Engineer: The target is a DUF6705 family protein from Chitinophaga, possibly one domain of it, and the binder is a 64-residue minibinder.

Target sequence: MKTIFFLAFMLLSNLAFAQKRVAAPELAPFAGTWEYTENNQTFRIELKLGTLAMSGVTVDVLEGRLIYSANKKVVQNTLDSPKPNITNGILADKSTSVNKVQFFFHDAVKGKNGDGFLEFVPGTNDKLLWTLNNREIVSSGETVDYGFSVPVKATLRKLK

Starting design: MKGVSAEDMSEIMSNIIVIRRTAEDKGLDQREVMRKILRILEESKNPEEALRELEKLFQEVLAQ

The predicted pose of the binder on its target:
């Protein structure tokens, strides 16, 4: 095998495997374990950096799982689920000081999907406001249950 | 679109996230991209059609 042909093949092979990454370093501050505890409720979410991929492009996202207990009963627990039920894919503020993100949420108990925001309390890096929009998302025009099995609004404190 | 399983919905949402993030990275008009996504979701009869149309939209985004 001629050395020139081998080198050309290696160069072409490297070009053929190049992938595009849409990085989001601004998501890193959101990663961690966040918890709200009040009124015999414990709402904990675990957020970590992850990726989604489509046709040779990968994008950085937040992935989340949760456990919610009320009156000492577990209402929903997705901590060990093979799939996250919280996924961030949309930046609410495109500035370099991102403090608010939008996420899609799957309520495993209600069997419904929704969206919401995670936003740092102004001037903090250890308090995160969780909100869910109480409306239909990607559903048909049919009426759906507007309630979720988890809090629609909670201020979470960072545990780690 | 009616009778969508949790698995199909998850895949649709995953594709929407990738499309919107890629379009944002390319500096495309986010309102127009979102409008196209919403039209796909509203007009698709089933998850398979929605996923095919989202792939087509993604190829348009990549081409810009």
């Amino acid at each position: 095998m001629k050395t020139i042909f081998f080198l050309a093949f290696m160069l072409l092979s490297n070009l053929a495997f190049a992938q595009k990454r849409v990085a989001a370093p601004e998501l890193a501050p959101f990663a961690g374990t966040w918890e709200y505890t009040e009124n015999n409720q414990t709402f904990r979410i675990e957020l970590k950096l992850g990726t989604l991929a489509m046709s040779g492009v990968t994008v950085d996202v937040l992935e989340g799982r949760l456990i919610y207990s009320a009156n000492k009963k577990v209402v929903q627990n997705t901590l060990d689920s093979p799939k996250p039920n919280i996924t961030n894919g949309i930046l609410a503020d495109k500035s370099t000081s991102v403090n608010k993100v939008q996420f899609f949420f799957h309520d495993a108990v209600k069997g419904k999907n929704g969206d919401g925001f995670l936003e740092f309390v102004p001037g903090t890096n250890d308090k995160l406001l969780w909100t869910l929009n109480n409306r239909e998302i990607v559903s048909s025009g049919e009426t759906v249950d507007y309630g979720f099995s988890v809090p629609v609004k909670a201020t979470l404190r960072k545990l780690k | 679109m009616k009778g969508v399983s949790a698995e199909d919905m998850s895949e649709i949402m995953s594709n929407i996230i990738v499309i919107r993030r890629t379009a944002e990275d390319k500096g495309l008009d986010q309102r127009e991209v979102m409008r196209k996504i919403l039209r796909i979701l509203e007009e698709s009869k089933n998850p398979e059609e929605a996923l095919r149309e989202l792939e087509k939209l993604f190829q348009e985004v990549l081409a810009q």

How does the binder sit?

Analyst: All structures and binding effects here are computed, not measured. Binder helix 1 lies across the target's strands, with Ile17 against target Leu52 and Phe104, and Val18 against target Leu52, Met54 and Val59. Further along, binder Arg21 hydrogen-bonds to the backbone of target Asp60, and binder Asp25 pairs with target Lys20. Helix 3 adds Glu55 and Phe58 beside target Met54 and Ser55. This design is our reference until a candidate improves on it.

Engineer: What happens with leucine in place of Ile19, isoleucine in place of Leu41 and threonine in place of Glu55?

Analyst: Predicted binding is reduced. Binder position 19 loses its packing on target Met54, and the shorter Thr55 gives up the hydrogen bond to target Ser55. Either loss may matter. Position 41, in helix 2, has no lasting target contact.

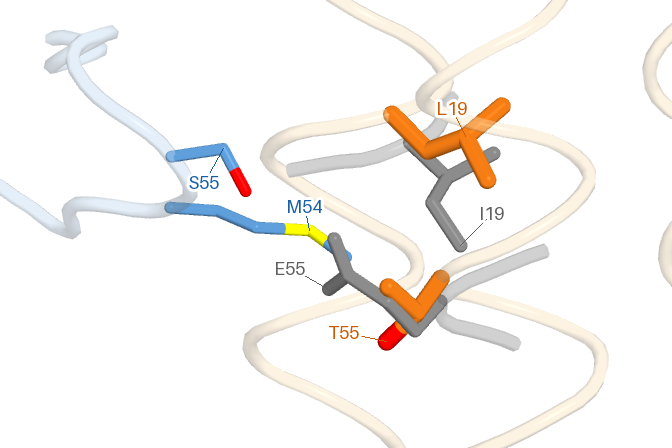
Threonine in place of Glu55 and leucine in place of Ile19 near target Met54 and Ser55, with old side chains gray, new ones orange and target residues blue. The close-ups each come from a single predicted structure, whose polar contacts are dashed; the text goes by what most predictions agree on, which may be fewer bonds.

Engineer: And methionine in place of both Asn15 and Ile17, with glutamine in place of Glu24?

Analyst: The candidate is predicted to bind much more weakly. These helix 1 positions normally touch target Met54, Phe104 and Lys94, respectively, but the new placement is too uncertain to interpret.

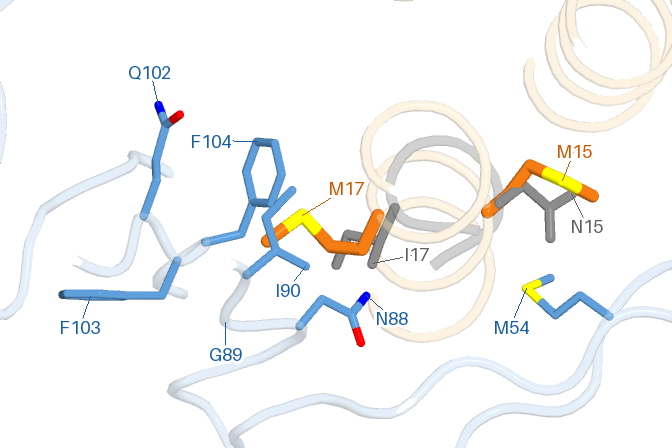
Methionine in place of Ile17 and Asn15, near target Met54, Ile90 and Phe104.

Engineer: How about tyrosine in place of both Glu24 and Gln30, and tryptophan in place of Leu54?

Analyst: Predicted binding is greatly reduced. Tyr24 still meets target Lys94, Tyr30 reaches target Ile90, and Trp54 only grazes the target. Binder Arg21 trades its bond to target Asp60 for a salt bridge with target Glu26, and binder Glu55 stops packing on target Met54. The added bulk may disturb the fit.

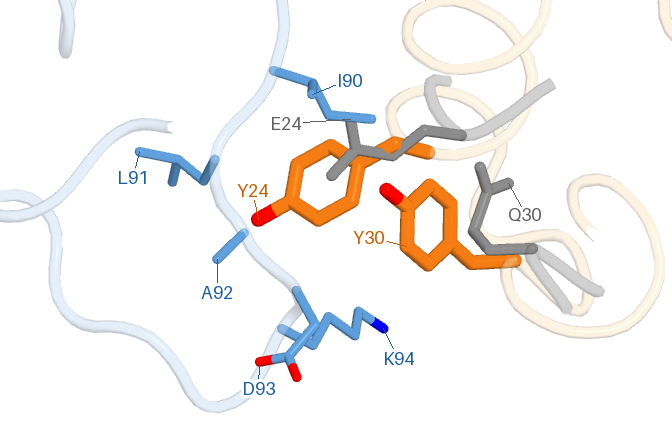
Tyrosine in place of Glu24 and Gln30, near target Ile90 and Lys94.

Engineer: Take asparagine in place of Ala6, with methionine in place of both Ile17 and Arg20.

Analyst: That is predicted to bind far more weakly. Asn6 gains hydrogen bonds to target Gly111 and Asn113, but Met17 leaves target Leu52, Met20 leaves target Ile90, and binder Arg21 loses its backbone bond. Flexible methionine may fill position 17 less well than branched isoleucine.

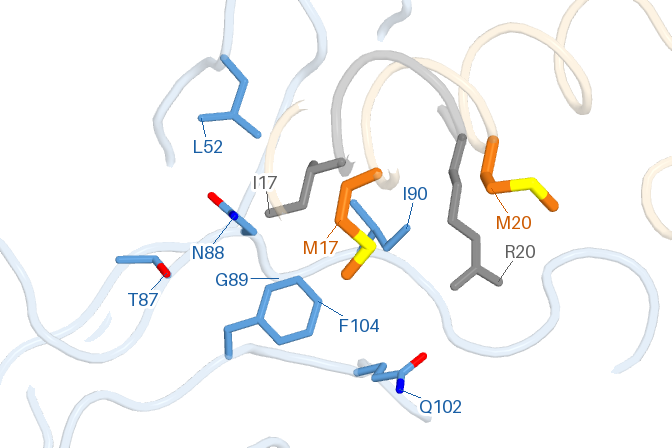
Methionine in place of Ile17 and Arg20, near target Leu52, Ile90 and Phe104.

Engineer: What does methionine in place of Phe58 do?

Analyst: It improves predicted binding and becomes the reference. Like the ring, it packs on target Met54, Ser55 and Val57, while binder Glu55 stops packing on target Met54. The contacts don't explain the gain, though a pliable chain may fit this patch better.

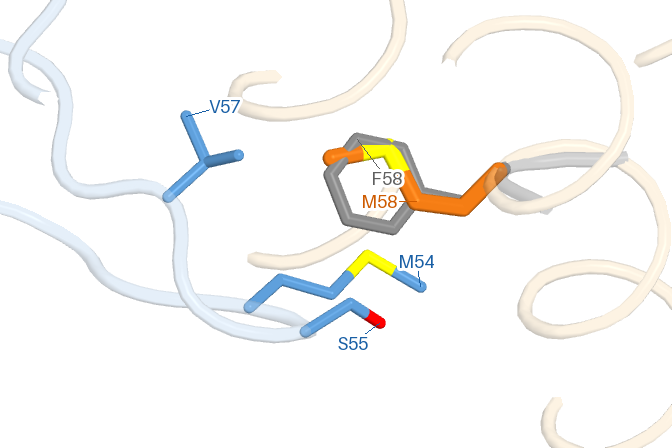
Methionine in place of Phe58, beside target Met54, Ser55 and Val57.

Engineer: And threonine in place of Val18, with tyrosine in place of Leu54?

Analyst: The pair is predicted to bind more weakly. Thr18 keeps target Met54 and Val59 but loses Leu52, Ala53 and Val57, while Tyr54 stays marginal. Threonine resembles valine in shape, but its hydroxyl probably suits this greasy surface poorly.

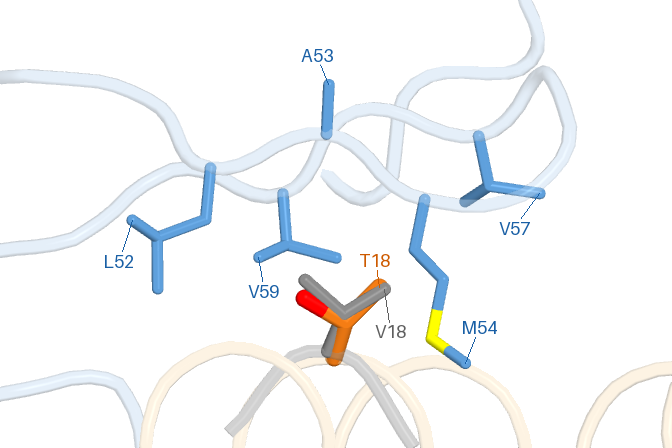
Threonine in place of Val18, among target Leu52, Met54 and Val59.

Engineer: What about methionine in place of Ile16, arginine in place of Ile17 and asparagine in place of Asp25?

Analyst: Predicted binding is sharply reduced. Arg17 hydrogen-bonds to target Asn88 but leaves Phe104, and neutral Asn25 loses the salt bridge to target Lys20. Position 16 stays off the target. Both a charge amid nonpolar packing and a broken ion pair are plausible costs.

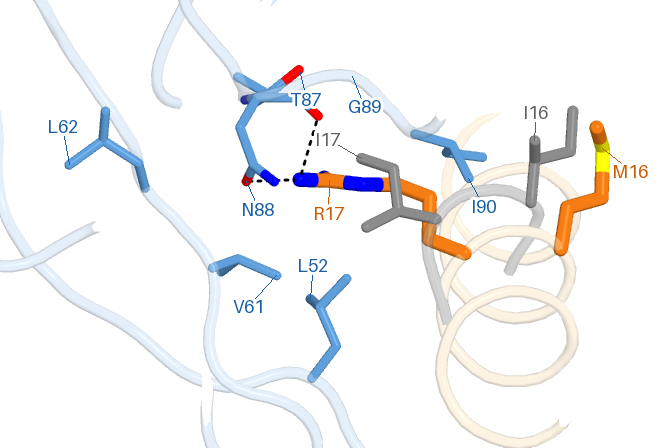
Arginine in place of Ile17 and methionine in place of Ile16, near target Leu52, Asn88 and Ile90.

Engineer: Suppose we have proline in place of Val4 and alanine in place of Pro47.

Analyst: This candidate is predicted to bind more tightly, so both carry forward. Position 4 is in a loop and position 47 in helix 3, and neither makes steady target contact before or after. Any effect may come through the binder's own shape.

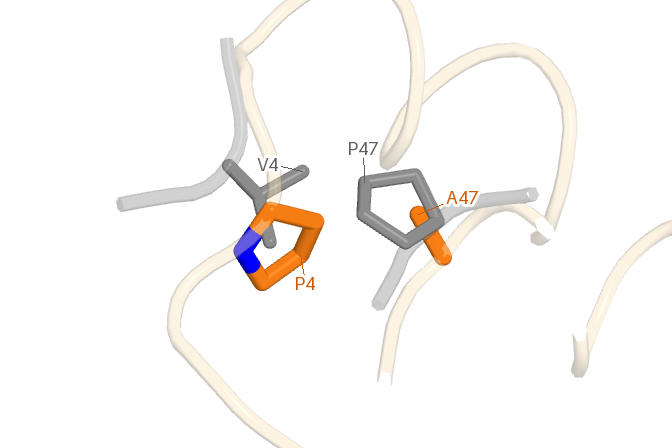
Proline in place of Val4 and alanine in place of Pro47, with no target residue close enough to draw.

Engineer: Now leucine in place of Ala6, asparagine in place of Ser10 and aspartate in place of Asn15?

Analyst: Together they reduce predicted binding. In this reference, Ala6 touches target Thr87 and Ser10 hydrogen-bonds to target Asn85. Leu6 moves to target His106, Asn10 loses the bond, and Asp15 stays on target Met54. The lost contacts could account for the drop.

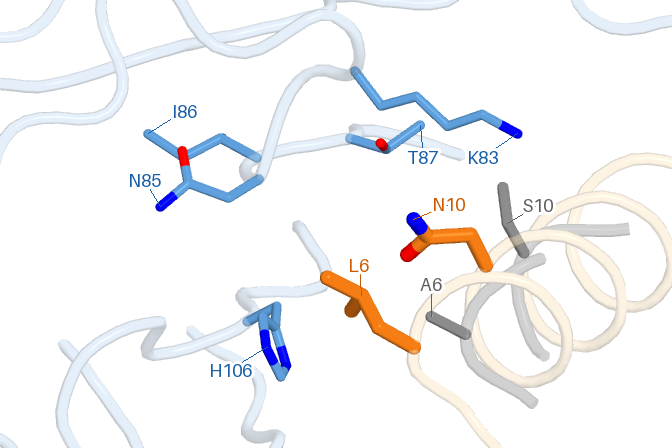
Leucine in place of Ala6 and asparagine in place of Ser10, near target Asn85, Thr87 and His106.

Engineer: And tyrosine in place of Thr22?

Analyst: It is predicted to bind more weakly. The threonine only brushes target Val22, Val57 and Val59. The ring packs on target Val57, but binder Asp25 loses its salt bridge to target Lys20, suggesting that bulk here disrupts a more useful neighbour.

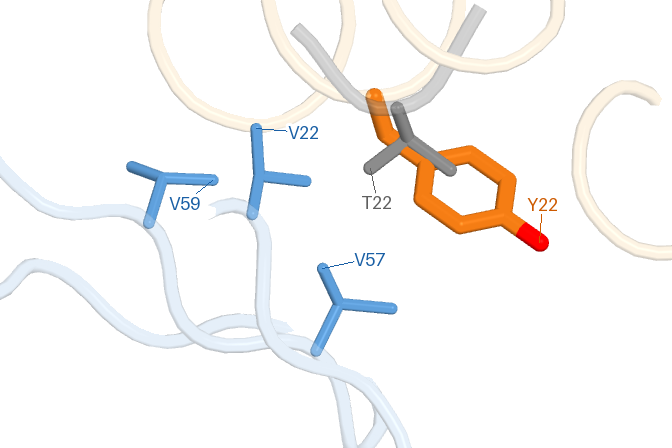
Tyrosine in place of Thr22, beside target Val22, Val57 and Val59.

Engineer: How do leucine in place of Asn15, phenylalanine in place of Leu54 and arginine in place of Leu62 fare?

Analyst: Predicted binding is heavily reduced. Asn15 ordinarily rests on target Met54, while both leucines skim the site's edge. No reliable placement emerges for the candidate, so the cause stays open.

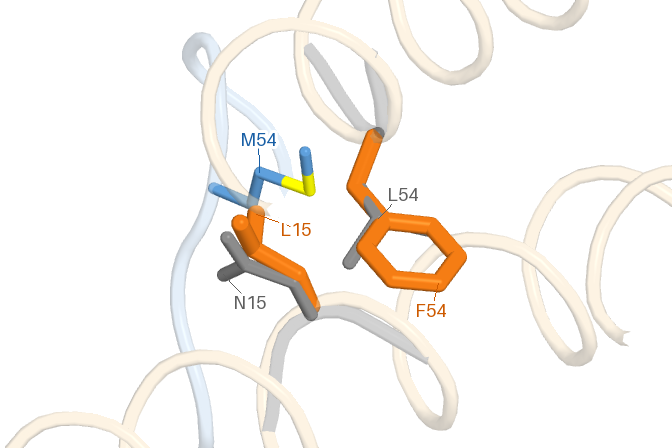
Leucine in place of Asn15 and phenylalanine in place of Leu54 near target Met54, with the candidate laid onto the reference's pose.

Engineer: What of aspartate in place of Ser10, isoleucine in place of Arg21 and methionine in place of Leu62?

Analyst: Predicted binding is essentially unchanged, and the reference stays. Ile21 gives up arginine's backbone bonds and its salt bridge to target Asp93, but packs on target Val22 and Val59 and removes a positive charge near target Lys94. Asp10 swaps target Asn85 for a salt bridge with Lys83, and Met62 packs on target Val57. Gains and losses may cancel.

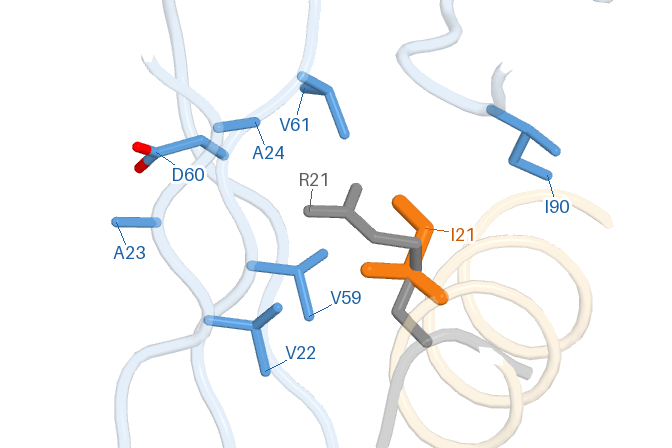
Isoleucine in place of Arg21, near target Val22, Val59 and Asp60.

Engineer: Then valine in place of Ala6, methionine in place of Arg20 and glutamate in place of Arg21?

Analyst: This one is predicted to bind much more weakly. The binder shifts, and Val6 and Met20 have no lasting target contact. Glu21 pairs with target Lys94, but both arginine salt bridges to target Asp93 vanish. Leaving that acid without either partner may be costly.

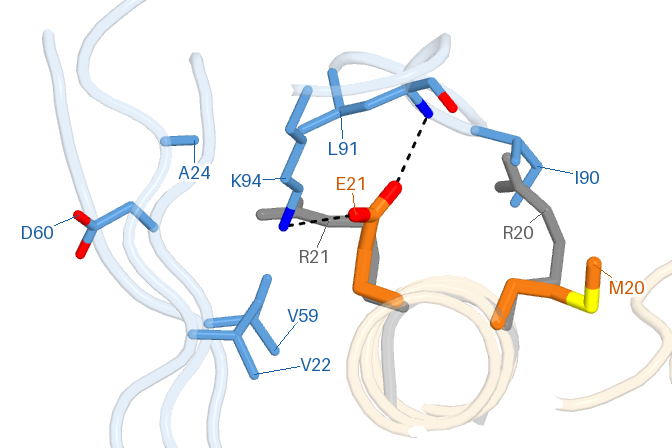
Glutamate in place of Arg21 and methionine in place of Arg20, near target Val59, Asp60 and Lys94.

Engineer: And valine in place of Ile19, with methionine in place of Leu54?

Analyst: Predicted binding is about the same, so neither is kept. Val19 preserves the packing on target Met54, perhaps because it branches like isoleucine, and binder position 54 remains peripheral.

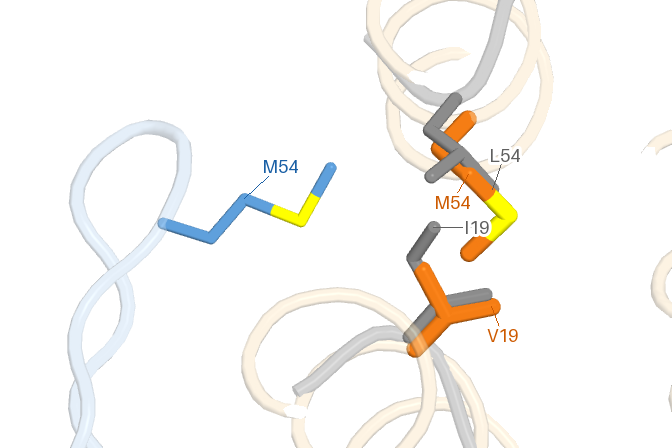
Valine in place of Ile19 and methionine in place of Leu54, beside target Met54.

Engineer: What about leucine in place of both Ala6 and Met13, with aspartate in place of Asn15?

Analyst: Predicted binding is improved, making this the reference. Leu6 spans target Thr87 and His106, Leu13 keeps target Phe104 while exchanging Ile86 for Leu91, and Asp15 stays on target Met54. Leu6 and Asp15 also appear in the weaker candidate with Asn10, so keeping Ser10, adding Leu13 or both may make the difference.

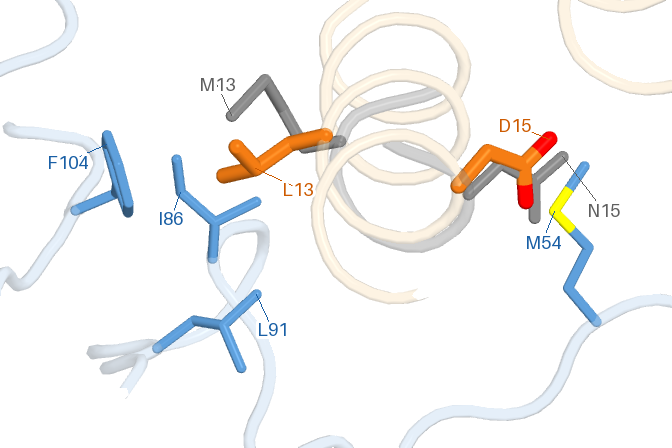
Leucine in place of Met13 and aspartate in place of Asn15, near target Met54, Leu91 and Phe104.

Engineer: And glutamate in place of Arg20, leucine in place of Asp25 and methionine in place of Leu54?

Analyst: The candidate is predicted to bind far more weakly. The salt bridges to target Asp93 from position 20 and target Lys20 from position 25 disappear, and binder Leu13 and Ile17 both leave target Leu91. Since methionine at 54 is tolerated earlier, the charge changes are the likelier cause.

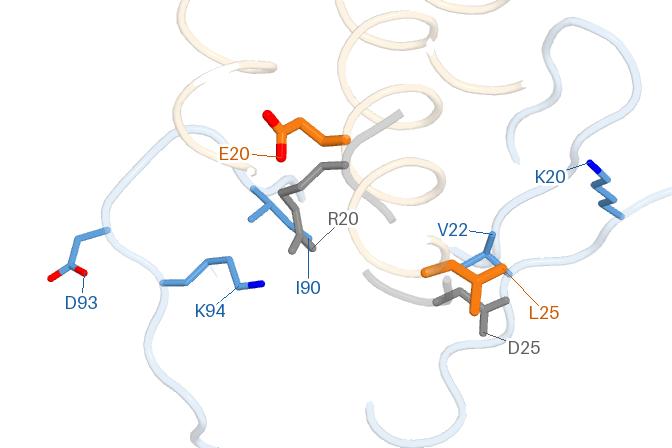
Leucine in place of Asp25 and glutamate in place of Arg20, near target Lys20, Asp93 and Lys94.

Engineer: Which design is best overall?

Analyst: The one carrying Pro4, Leu6, Leu13, Asp15, Ala47 and Met58. It has a confidently modelled interface and is predicted to bind much more tightly than the start.

Final design: MKGPSLEDMSEILSDIIVIRRTAEDKGLDQREVMRKILRILEESKNAEEALRELEKLMQEVLAQ

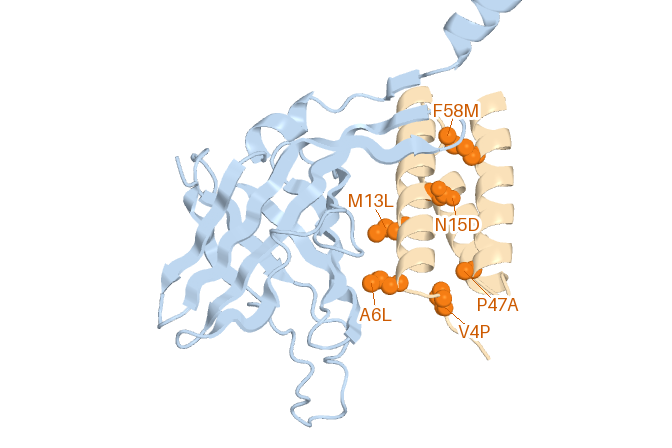
The whole final complex, with the target pale blue, the binder pale orange and side chains that differ from the start as orange spheres.

Engineer: So what does this target want from a binder?

Analyst: The predictions favor a nonpolar face on helix 1: Leu13 and Ile17 around target Leu91, Val18 among target Leu52, Met54 and Val59, and isoleucine or valine at 19. On helix 3, they prefer methionine to phenylalanine at 58, with Glu55 reaching target Ser55. They also favor complementary charges, with binder Arg20 facing target Asp93 and binder Asp25 facing target Lys20. Binder Arg21 adds backbone bonds, though isoleucine is tolerated there in one combination.

They argue against tyrosine at 22 and, less firmly because those substitutions come in groups, against replacing Ile17, making position 18 polar, putting an aromatic at 54, or removing the charges of Arg20 and Asp25.